Biochemist: The target is DNA repair protein MmcB-related protein, from Alphaproteobacteria.

Target sequence: MEHKQNDLFAQLDAIDSNNPPLIAAEGIIRGTTRLIRDMGFEVLEEFKLNSRRRVDLAGFDRKGRCVIVEVKSSLADFQADNKWHNYLPHCDFFYFAVDDDFPRDVLPAAEGLIIANAFQGAVIRPADERKMNGSRRRTQLLNFARVSARRVAQWRDPAPRAFY

Starting minibinder: MSDEERERLAAYLREFNPATLKMIRSANARLEAAGKNLDPLDVRLVRILQENFKKTSAEHKAVLTPEQIENVRDLEEEFVRLEARFNRIMAQ

Predicted structure:
């Protein structure tokens, strides 16, 4: 009841007063982030796995389950990516995220699929849960926490001694 | 609602409404092209759009001025067309 009014004000509070137009990939990331957080995950963009590979979005929920989302802004973007399957052992849920113009049929049918724009997203194909190895999960949780703390520190003190 | 909050809402809707309209129009085009051979992914997308639009529309209309409500007419009309087409296909 009162939560519906609070939800609108949360949307308004999230509006950046300096909110320039987004390119397609940034819009998909923002809408996807909103969706994934509504699903119970907290999310980092541009997250490096222990394998040194970077994914577009990674998140953890309260049960320690990991989601990875790979954003594809065009067919050429997907066709150039021969490495996405290497991410599968590093998450419990895997999604591609694309906008409504993307030719969805080229995406692997076994993986989750999100349609998103800058304002909202929808899971049109749910990801199957494929549980991570437990040791890998613990390592990734530690890395996620360390990256989160580093980004907060850098935001608060963004180059205190950046002469070198 | 303060004047600053009202201004931010107006700026938000100027981008939100066209983006939402585009998504609904895309779904309408897919339903029109599919006829009776509707892709299960499109069925799921349309049902999510129905739920989200009804929730969002109610939230926005609770705070919109009459002028702002007029500005969402195209969006509402396209959603009505989507829903009517979807219901017709699913009834067959």
């Amino acid at each position: 009841m009162e939560h519906k009014q609070n939800d609108l004000f949360a949307q308004l509070d999230a509006i950046d007063s300096n909110n320039p137009p987004l390119i397609a990939a940034e819009g998909i990331i923002r809408g996807t982030t909103r969706l994934i957080r509504d699903m119970g995950f907290e999310v980092l963009e541009e997250f490096k796995l222990n394998s040194r590979r970077r994914v577009d979005l990674a998140g953890f929920d309260r049960k320690g389950r990991c989601v990875i989302v790979e954003v594809k802004s065009s067919l050429a973007d997907f066709q150039a990516d021969n490495k996405w399957h290497n991410y599968l052992p590093h998450c419990d849920f895997f999604y591609f995220a694309v906008d409504d113009d993307f030719p969805r049929d080229v995406l692997p049918a076994a993986e989750g699929l999100i349609i998103a724009n800058a304002f909202q997203g929808a899971v049109i194909r749910p990801a199957d849960e494929r549980k991570m190895n437990g040791s890998r999960r613990r390592t990734q949780l530690l890395n996620f926490a360390r990256v989160s703390a580093r980004r907060v520190a850098q935001w608060r003190d963004p180059a205190p001694r950046a002469f070198y | 609602m303060s004047d600053e909050e009202r201004e931010r809402l107006a700026a938000y809707l100027r981008e939100f409404n066209p983006a939402t309209l585009k998504m609904i129009r895309s779904a309408n085009a897919r339903l029109e092209a599919a006829g009776k051979n509707l892709d299960p992914l499109d069925v799921r997308l349309v049902r999510i759009l129905q739920e989200n639009f009804k929730k969002t529309s109610a939230e926005h209309k609770a705070v919109l001025t009459p002028e702002q409500i007029e500005n969402v007419r195209d969006l509402e009309e396209e959603f009505v067309r989507l829903e009517a087409r979807f219901n017709r296909i699913m009834a067959q």

Structural biologist: All structures and binding effects here are predictions, not measurements, and may be mistaken.

Biochemist: What happens with arginine in place of the binder's Met23 and phenylalanine in place of its Leu45?

Structural biologist: The originals touch target Asn117 and Ile124, respectively. Predicted affinity decreases sharply. No reliable binding arrangement emerges, perhaps because the larger side chains fit poorly.

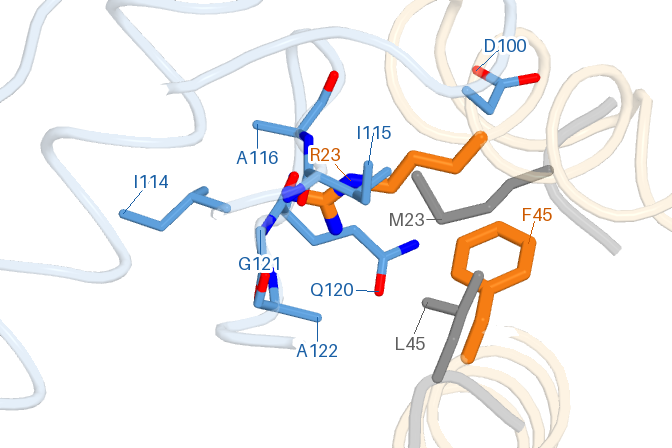
Arginine and phenylalanine in place of Met23 and Leu45, overlaid on the parent pose near target Asp100 and Ile115, with old side chains gray, new ones orange and target residues blue. Here and below, any dashes link polar atoms that lie close in one sampled model; the text counts only contacts that most of the models share.

Biochemist: And methionine in place of Leu41, with tyrosine in place of Glu59?

Structural biologist: In binder helix 2, Leu41 rests against target Ile124 and Arg125, while Glu59 grazes target Lys4 and Leu8. This mutant is expected to be a weaker binder. Methionine keeps both partners and adds target Arg104, and binder Asn52 gains a hydrogen bond to target Gln120, so the contacts don't explain the decline.

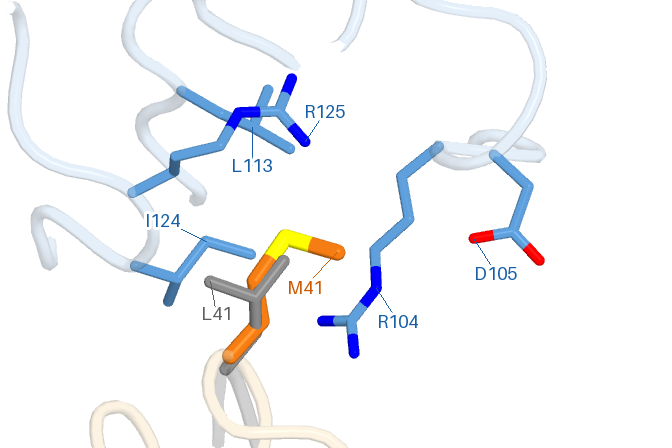
Methionine in place of Leu41, near target Arg104 and Ile124.

Biochemist: What about serine, leucine, glutamate and phenylalanine in place of Glu15, Phe16, Ala19 and Leu45, respectively?

Structural biologist: The first three, in helix 1, meet target Phe119; Leu45 meets target Ile124. Predicted affinity decreases greatly. The binder's placement becomes uncertain, possibly because two hydrophobic patches are disturbed together.

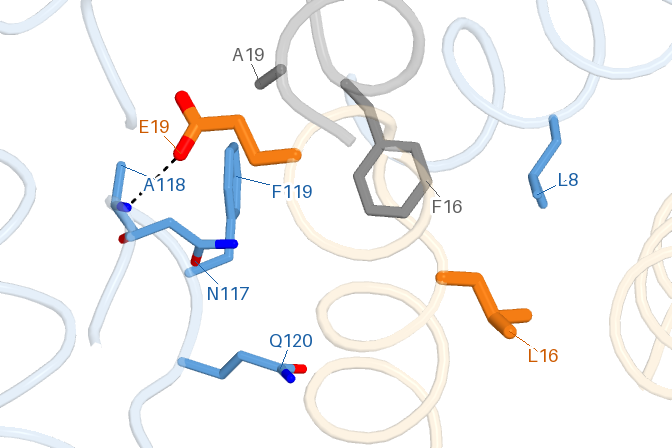
Glutamate and leucine in place of Ala19 and Phe16, near target Phe119.

Biochemist: Tyrosine, phenylalanine, glutamate and lysine in place of Asp39, Leu41, Arg44 and Ile48?

Structural biologist: Loop residue Asp39 forms a salt bridge with target Arg104; the others line the target's Ala122 to Pro126 stretch. A far weaker binder is expected. There is no dependable complex, plausibly because an ion pair disappears and the nonpolar packing is upset.

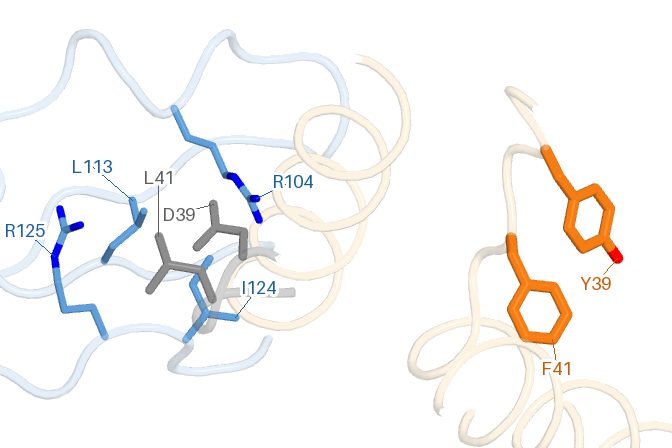
Phenylalanine and tyrosine in place of Leu41 and Asp39, overlaid near target Arg104 and Ile124.

Biochemist: Suppose we have leucine in place of Phe16 and methionine in place of Ile48?

Structural biologist: Those positions contact target Phe119 and Ala122. Predicted affinity decreases steeply, with no convincing docking. Both replacements are hydrophobic, suggesting that shape matters too.

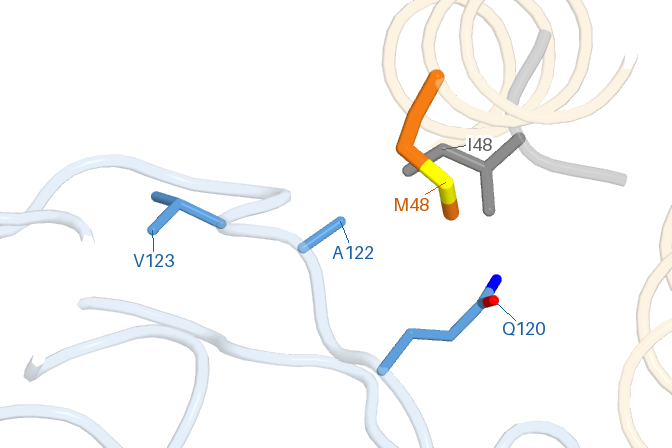
Methionine in place of Ile48, near target Ala122.

Biochemist: Arginine in place of Met23 again, now with tyrosine in place of Leu45?

Structural biologist: The original partners are target Asn117 and Ile124. Predicted affinity decreases. Arginine forms a salt bridge and tyrosine a hydrogen bond with target Asp100, but binder Lys22 loses its bridge there, and hydrogen bonds to target Asn117 and Gln120 vanish. The new polar network may not repay the loss of the old.

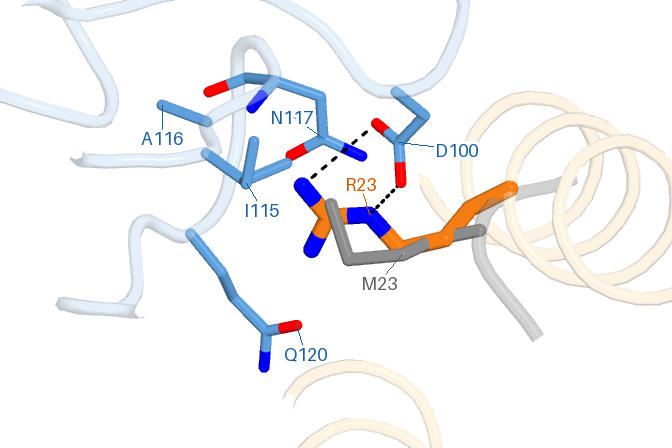
Arginine in place of Met23, near target Asp100 and Asn117.

Biochemist: How about arginine, lysine, serine and lysine in place of Lys22, Arg30, Asp39 and Leu41?

Structural biologist: Lys22 pairs with target Asp100 and Asp101, the next two adjoin target Arg104, and Leu41 covers target Ile124. This is expected to be a much weaker binder. Its position is unresolved; removing an acid and adding positive charge near target arginines probably hurts.

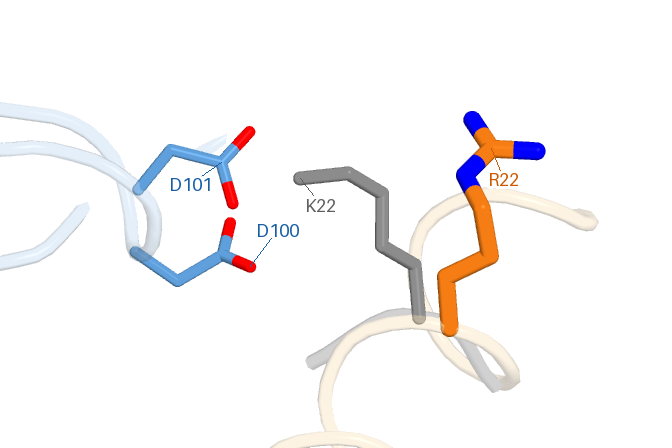
Arginine in place of Lys22, overlaid near target Asp100 and Asp101.

Biochemist: Asparagine, phenylalanine, glutamine and glutamate in place of Glu15, Lys22, Arg30 and Asp42?

Structural biologist: On the target, the first touches Phe119, the second Asp100 and Asp101, and the others Arg104. There is a large decrease in predicted affinity. Disrupted salt bridges could contribute, though no trustworthy structure shows it.

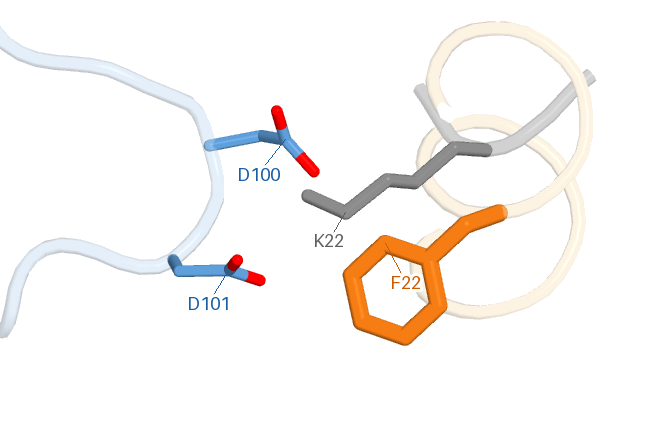
Phenylalanine in place of Lys22, overlaid near target Asp100 and Asp101.

Biochemist: What of leucine, alanine, leucine and lysine in place of Arg8, Phe16, Ala19 and His60?

Structural biologist: Arg8 and His60 brush target Leu12 and Leu8; the middle two contact target Phe119. Predicted affinity decreases markedly. Both middle positions still reach Phe119, but the binder shifts, its Glu15 leaving that ring for the target's Arg30. Redistributing bulk around the ring may cause the shift.

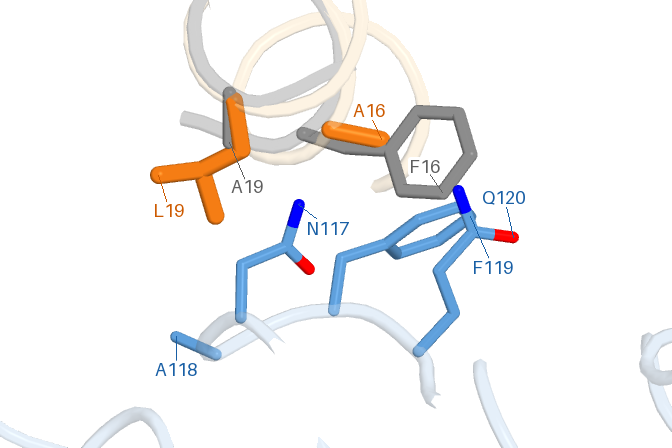
Leucine and alanine in place of Ala19 and Phe16, near target Ala118 and Phe119.

Biochemist: Lysine, asparagine, valine and leucine in place of Met23, Asp39, Arg44 and Ile48?

Structural biologist: Their target partners include Asn117, Arg104, the Val123 backbone and Ala122, in that order. The mutant is expected to bind far more weakly. It finds no clear placement, perhaps because asparagine lacks the charge and valine the hydrogen-bonding side chain.

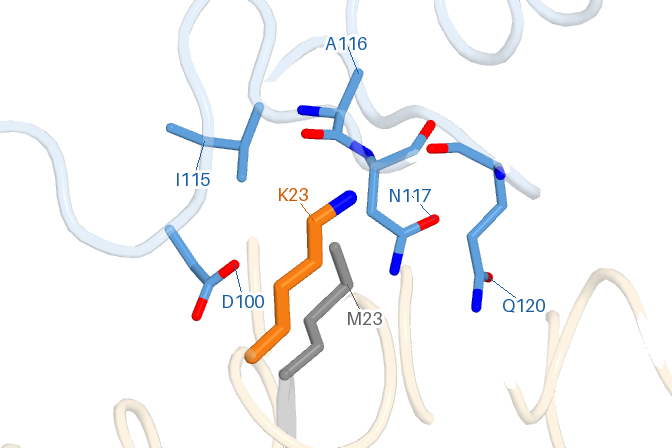
Lysine in place of Met23, overlaid near target Asp100 and Asn117.

Biochemist: And alanine in place of Met1, with phenylalanine in place of Leu41?

Structural biologist: Met1 skims target Phe9, whereas Leu41 lies against target Ile124 and Arg125. Predicted affinity decreases sharply, leaving the complex uncertain. I suspect the ring fits badly, but neither substitution is isolated.

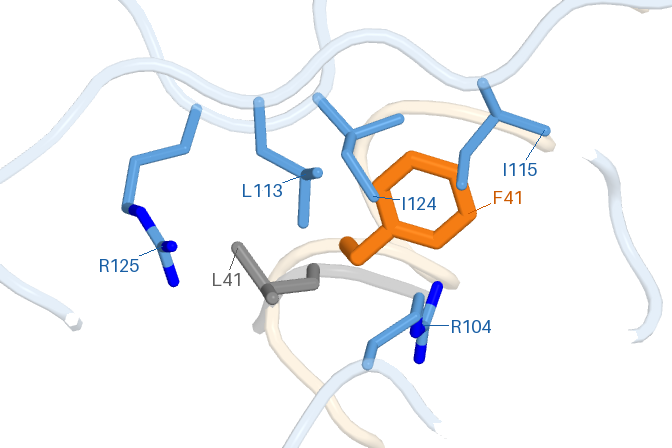
Phenylalanine in place of Leu41, overlaid near target Ile124 and Arg125.

Biochemist: Alanine in place of Ser26, plus asparagine in place of Asp42?

Structural biologist: Ser26 touches target Asp100, and Asp42 pairs with target Arg104. A much weaker binder is expected. The new contacts are unclear, but neutralizing that salt bridge is a plausible cause.

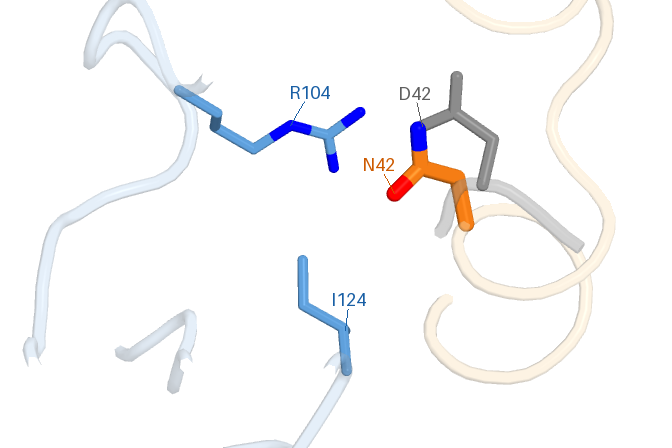
Asparagine in place of Asp42, overlaid near target Arg104.

Biochemist: What follows from serine, lysine, histidine and arginine in place of Thr20, Arg30, Asn52 and His60?

Structural biologist: Thr20 hydrogen-bonds to target Gln120, which Asn52 grazes; Arg30 meets target Arg104, and His60 skims target Leu8. Predicted affinity decreases greatly. Without a credible complex, disruption around Gln120 is only a guess.

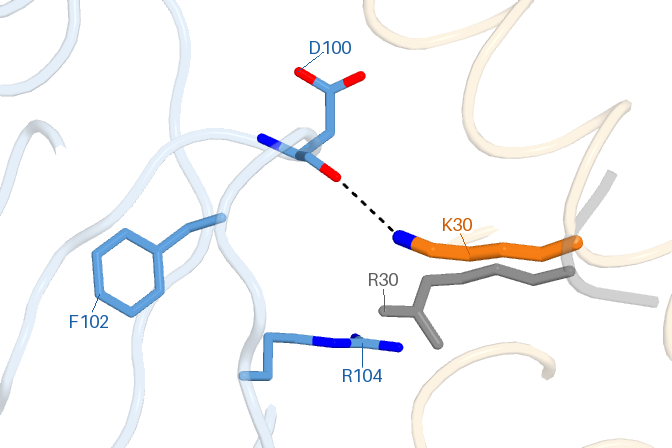
Lysine in place of Arg30, near target Asp100 and Arg104.

Biochemist: Isoleucine in place of Leu41 and aspartate in place of Asn52?

Structural biologist: Leu41 contacts target Ile124 and Arg125; Asn52 just reaches target Gln120 and Gly121. This mutant is expected to be a far weaker binder. Docking is unreliable, and either altered branching or the new charge could be responsible.

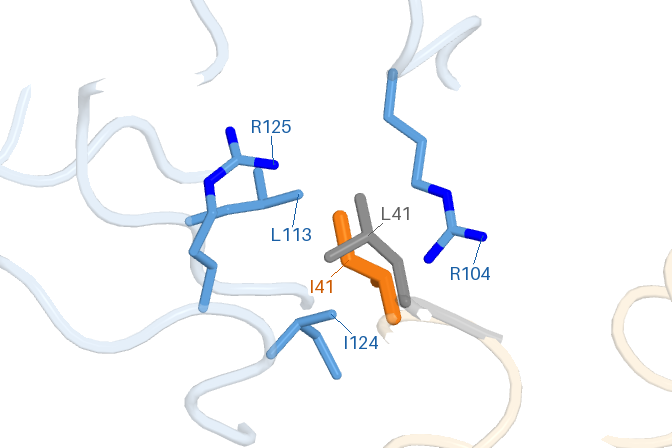
Isoleucine in place of Leu41, near target Ile124 and Arg125.

Biochemist: Serine, glutamine, glycine and leucine in place of Ala19, Arg30, Asp42 and Ile48?

Structural biologist: On the target, the first meets Asn117 and Phe119, the middle two Arg104, and the last Ala122. Predicted affinity decreases steeply, with no settled arrangement. Glycine cannot form the salt bridge and may also loosen helix 2.

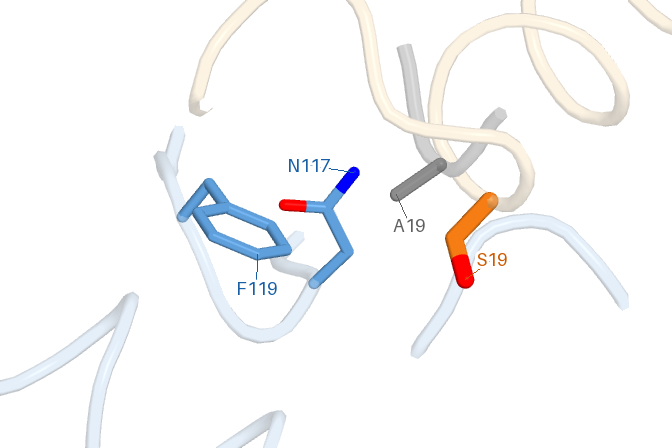
Serine in place of Ala19, overlaid near target Asn117 and Phe119.

Biochemist: How about leucine, phenylalanine, glutamate and isoleucine in place of Gln50, His60, Ala62 and Val72?

Structural biologist: His60 brushes target Leu8; the others, in helices 2 and 3, have no consistent target partner. Predicted affinity increases, and this becomes the parent sequence. None of the new residues holds a steady contact, but binder Met23 gains target Ala116, and binder Asn52 takes over from Thr20 in bonding to target Gln120. The benefit may be indirect.

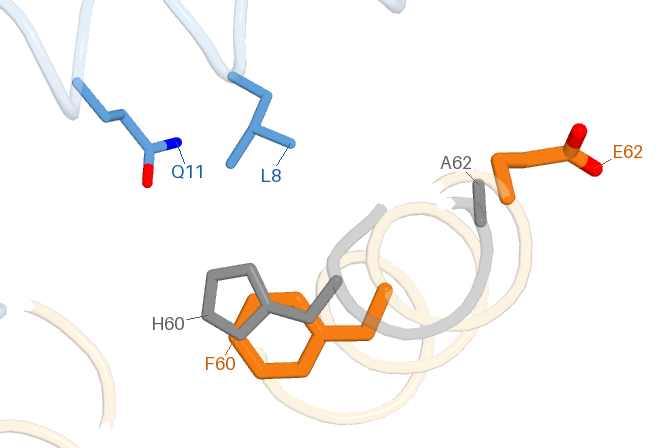
Phenylalanine and glutamate in place of His60 and Ala62, near target Leu8 and Gln11.

Biochemist: On that parent sequence, glutamate in place of Arg8 and phenylalanine in place of Val63?

Structural biologist: Neither original touches the target consistently in this parent. The mutant is expected to be a weaker binder. The replacements make no lasting contacts either, leaving the result unexplained.

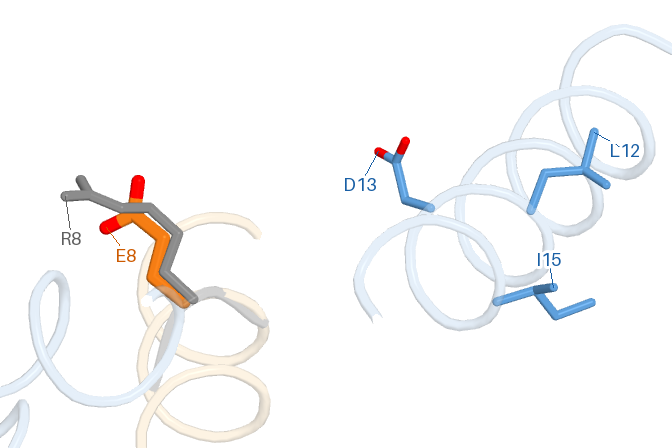
Glutamate in place of Arg8, near target Leu12 and Asp13.

Biochemist: And glycine in place of Ala34, with threonine in place of Ser57?

Structural biologist: They sit in helices 1 and 2, without stable target contacts. A stronger binder is expected, so both substitutions stay. Neither new residue engages the target, but binder Phe16 and Thr20 gain contacts with target Gln120, while binder Lys22 loses its salt bridges and Ala19 its backbone bond to target Asn117. The helices may settle differently.

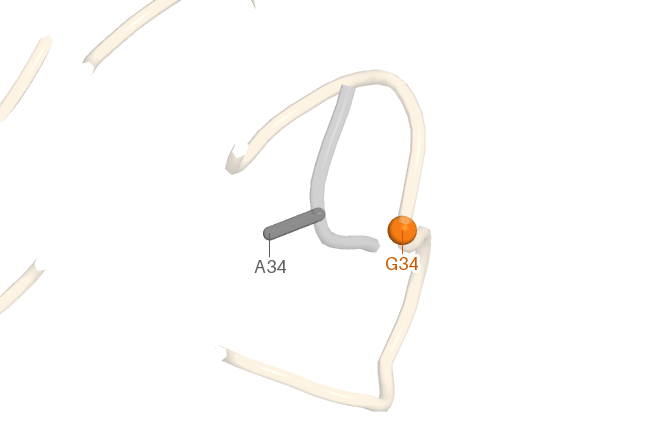
Glycine in place of Ala34, with no target residue close enough to draw.

Biochemist: Which sequence comes out best overall?

Structural biologist: That mutant, carrying Gly34, Leu50, Thr57, Phe60, Glu62 and Ile72, is expected to be a far stronger binder than the start: MSDEERERLAAYLREFNPATLKMIRSANARLEAGGKNLDPLDVRLVRILLENFKKTTAEFKEVLTPEQIENIRDLEEEFVRLEARFNRIMAQ

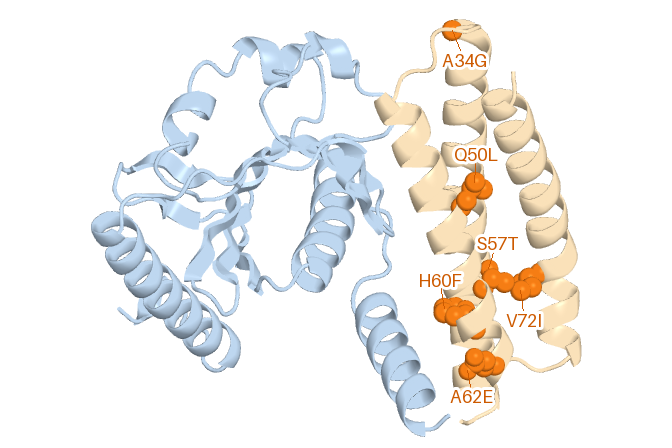
The final complex, with the target pale blue, the binder pale orange and substituted side chains as orange spheres.

Biochemist: So what does this target want from a binder?

Structural biologist: The predictions favor aromatic Tyr12 and Phe16 and small Ala19 around target Phe119, with aliphatic Leu41, Leu45 and Ile48 over target Ile124, Ile115 and Ala122. In the final model, binder Met23 lies against target Asp100 and Asn117, and nonpolar Leu9, Phe60 and Val63 cover target Leu8.

Among the binder's polar residues, they favor acidic Asp39 and Asp42 facing target Arg104, Thr20 and Asn52 hydrogen-bonding to target Gln120, and Arg44 reaching the target's Val123 backbone. Binder Arg8 and Arg30 end up paired with target Asp16 and Asp100.

They disfavor aromatics at binder positions 41 and 45, positive charge at 23, a smaller residue at 16 and loss of either acid, although these substitutions always come with others, so individual blame is uncertain. The predicted gains come from keeping the central contacts' side chains and changing residues at or beyond the interface's edge.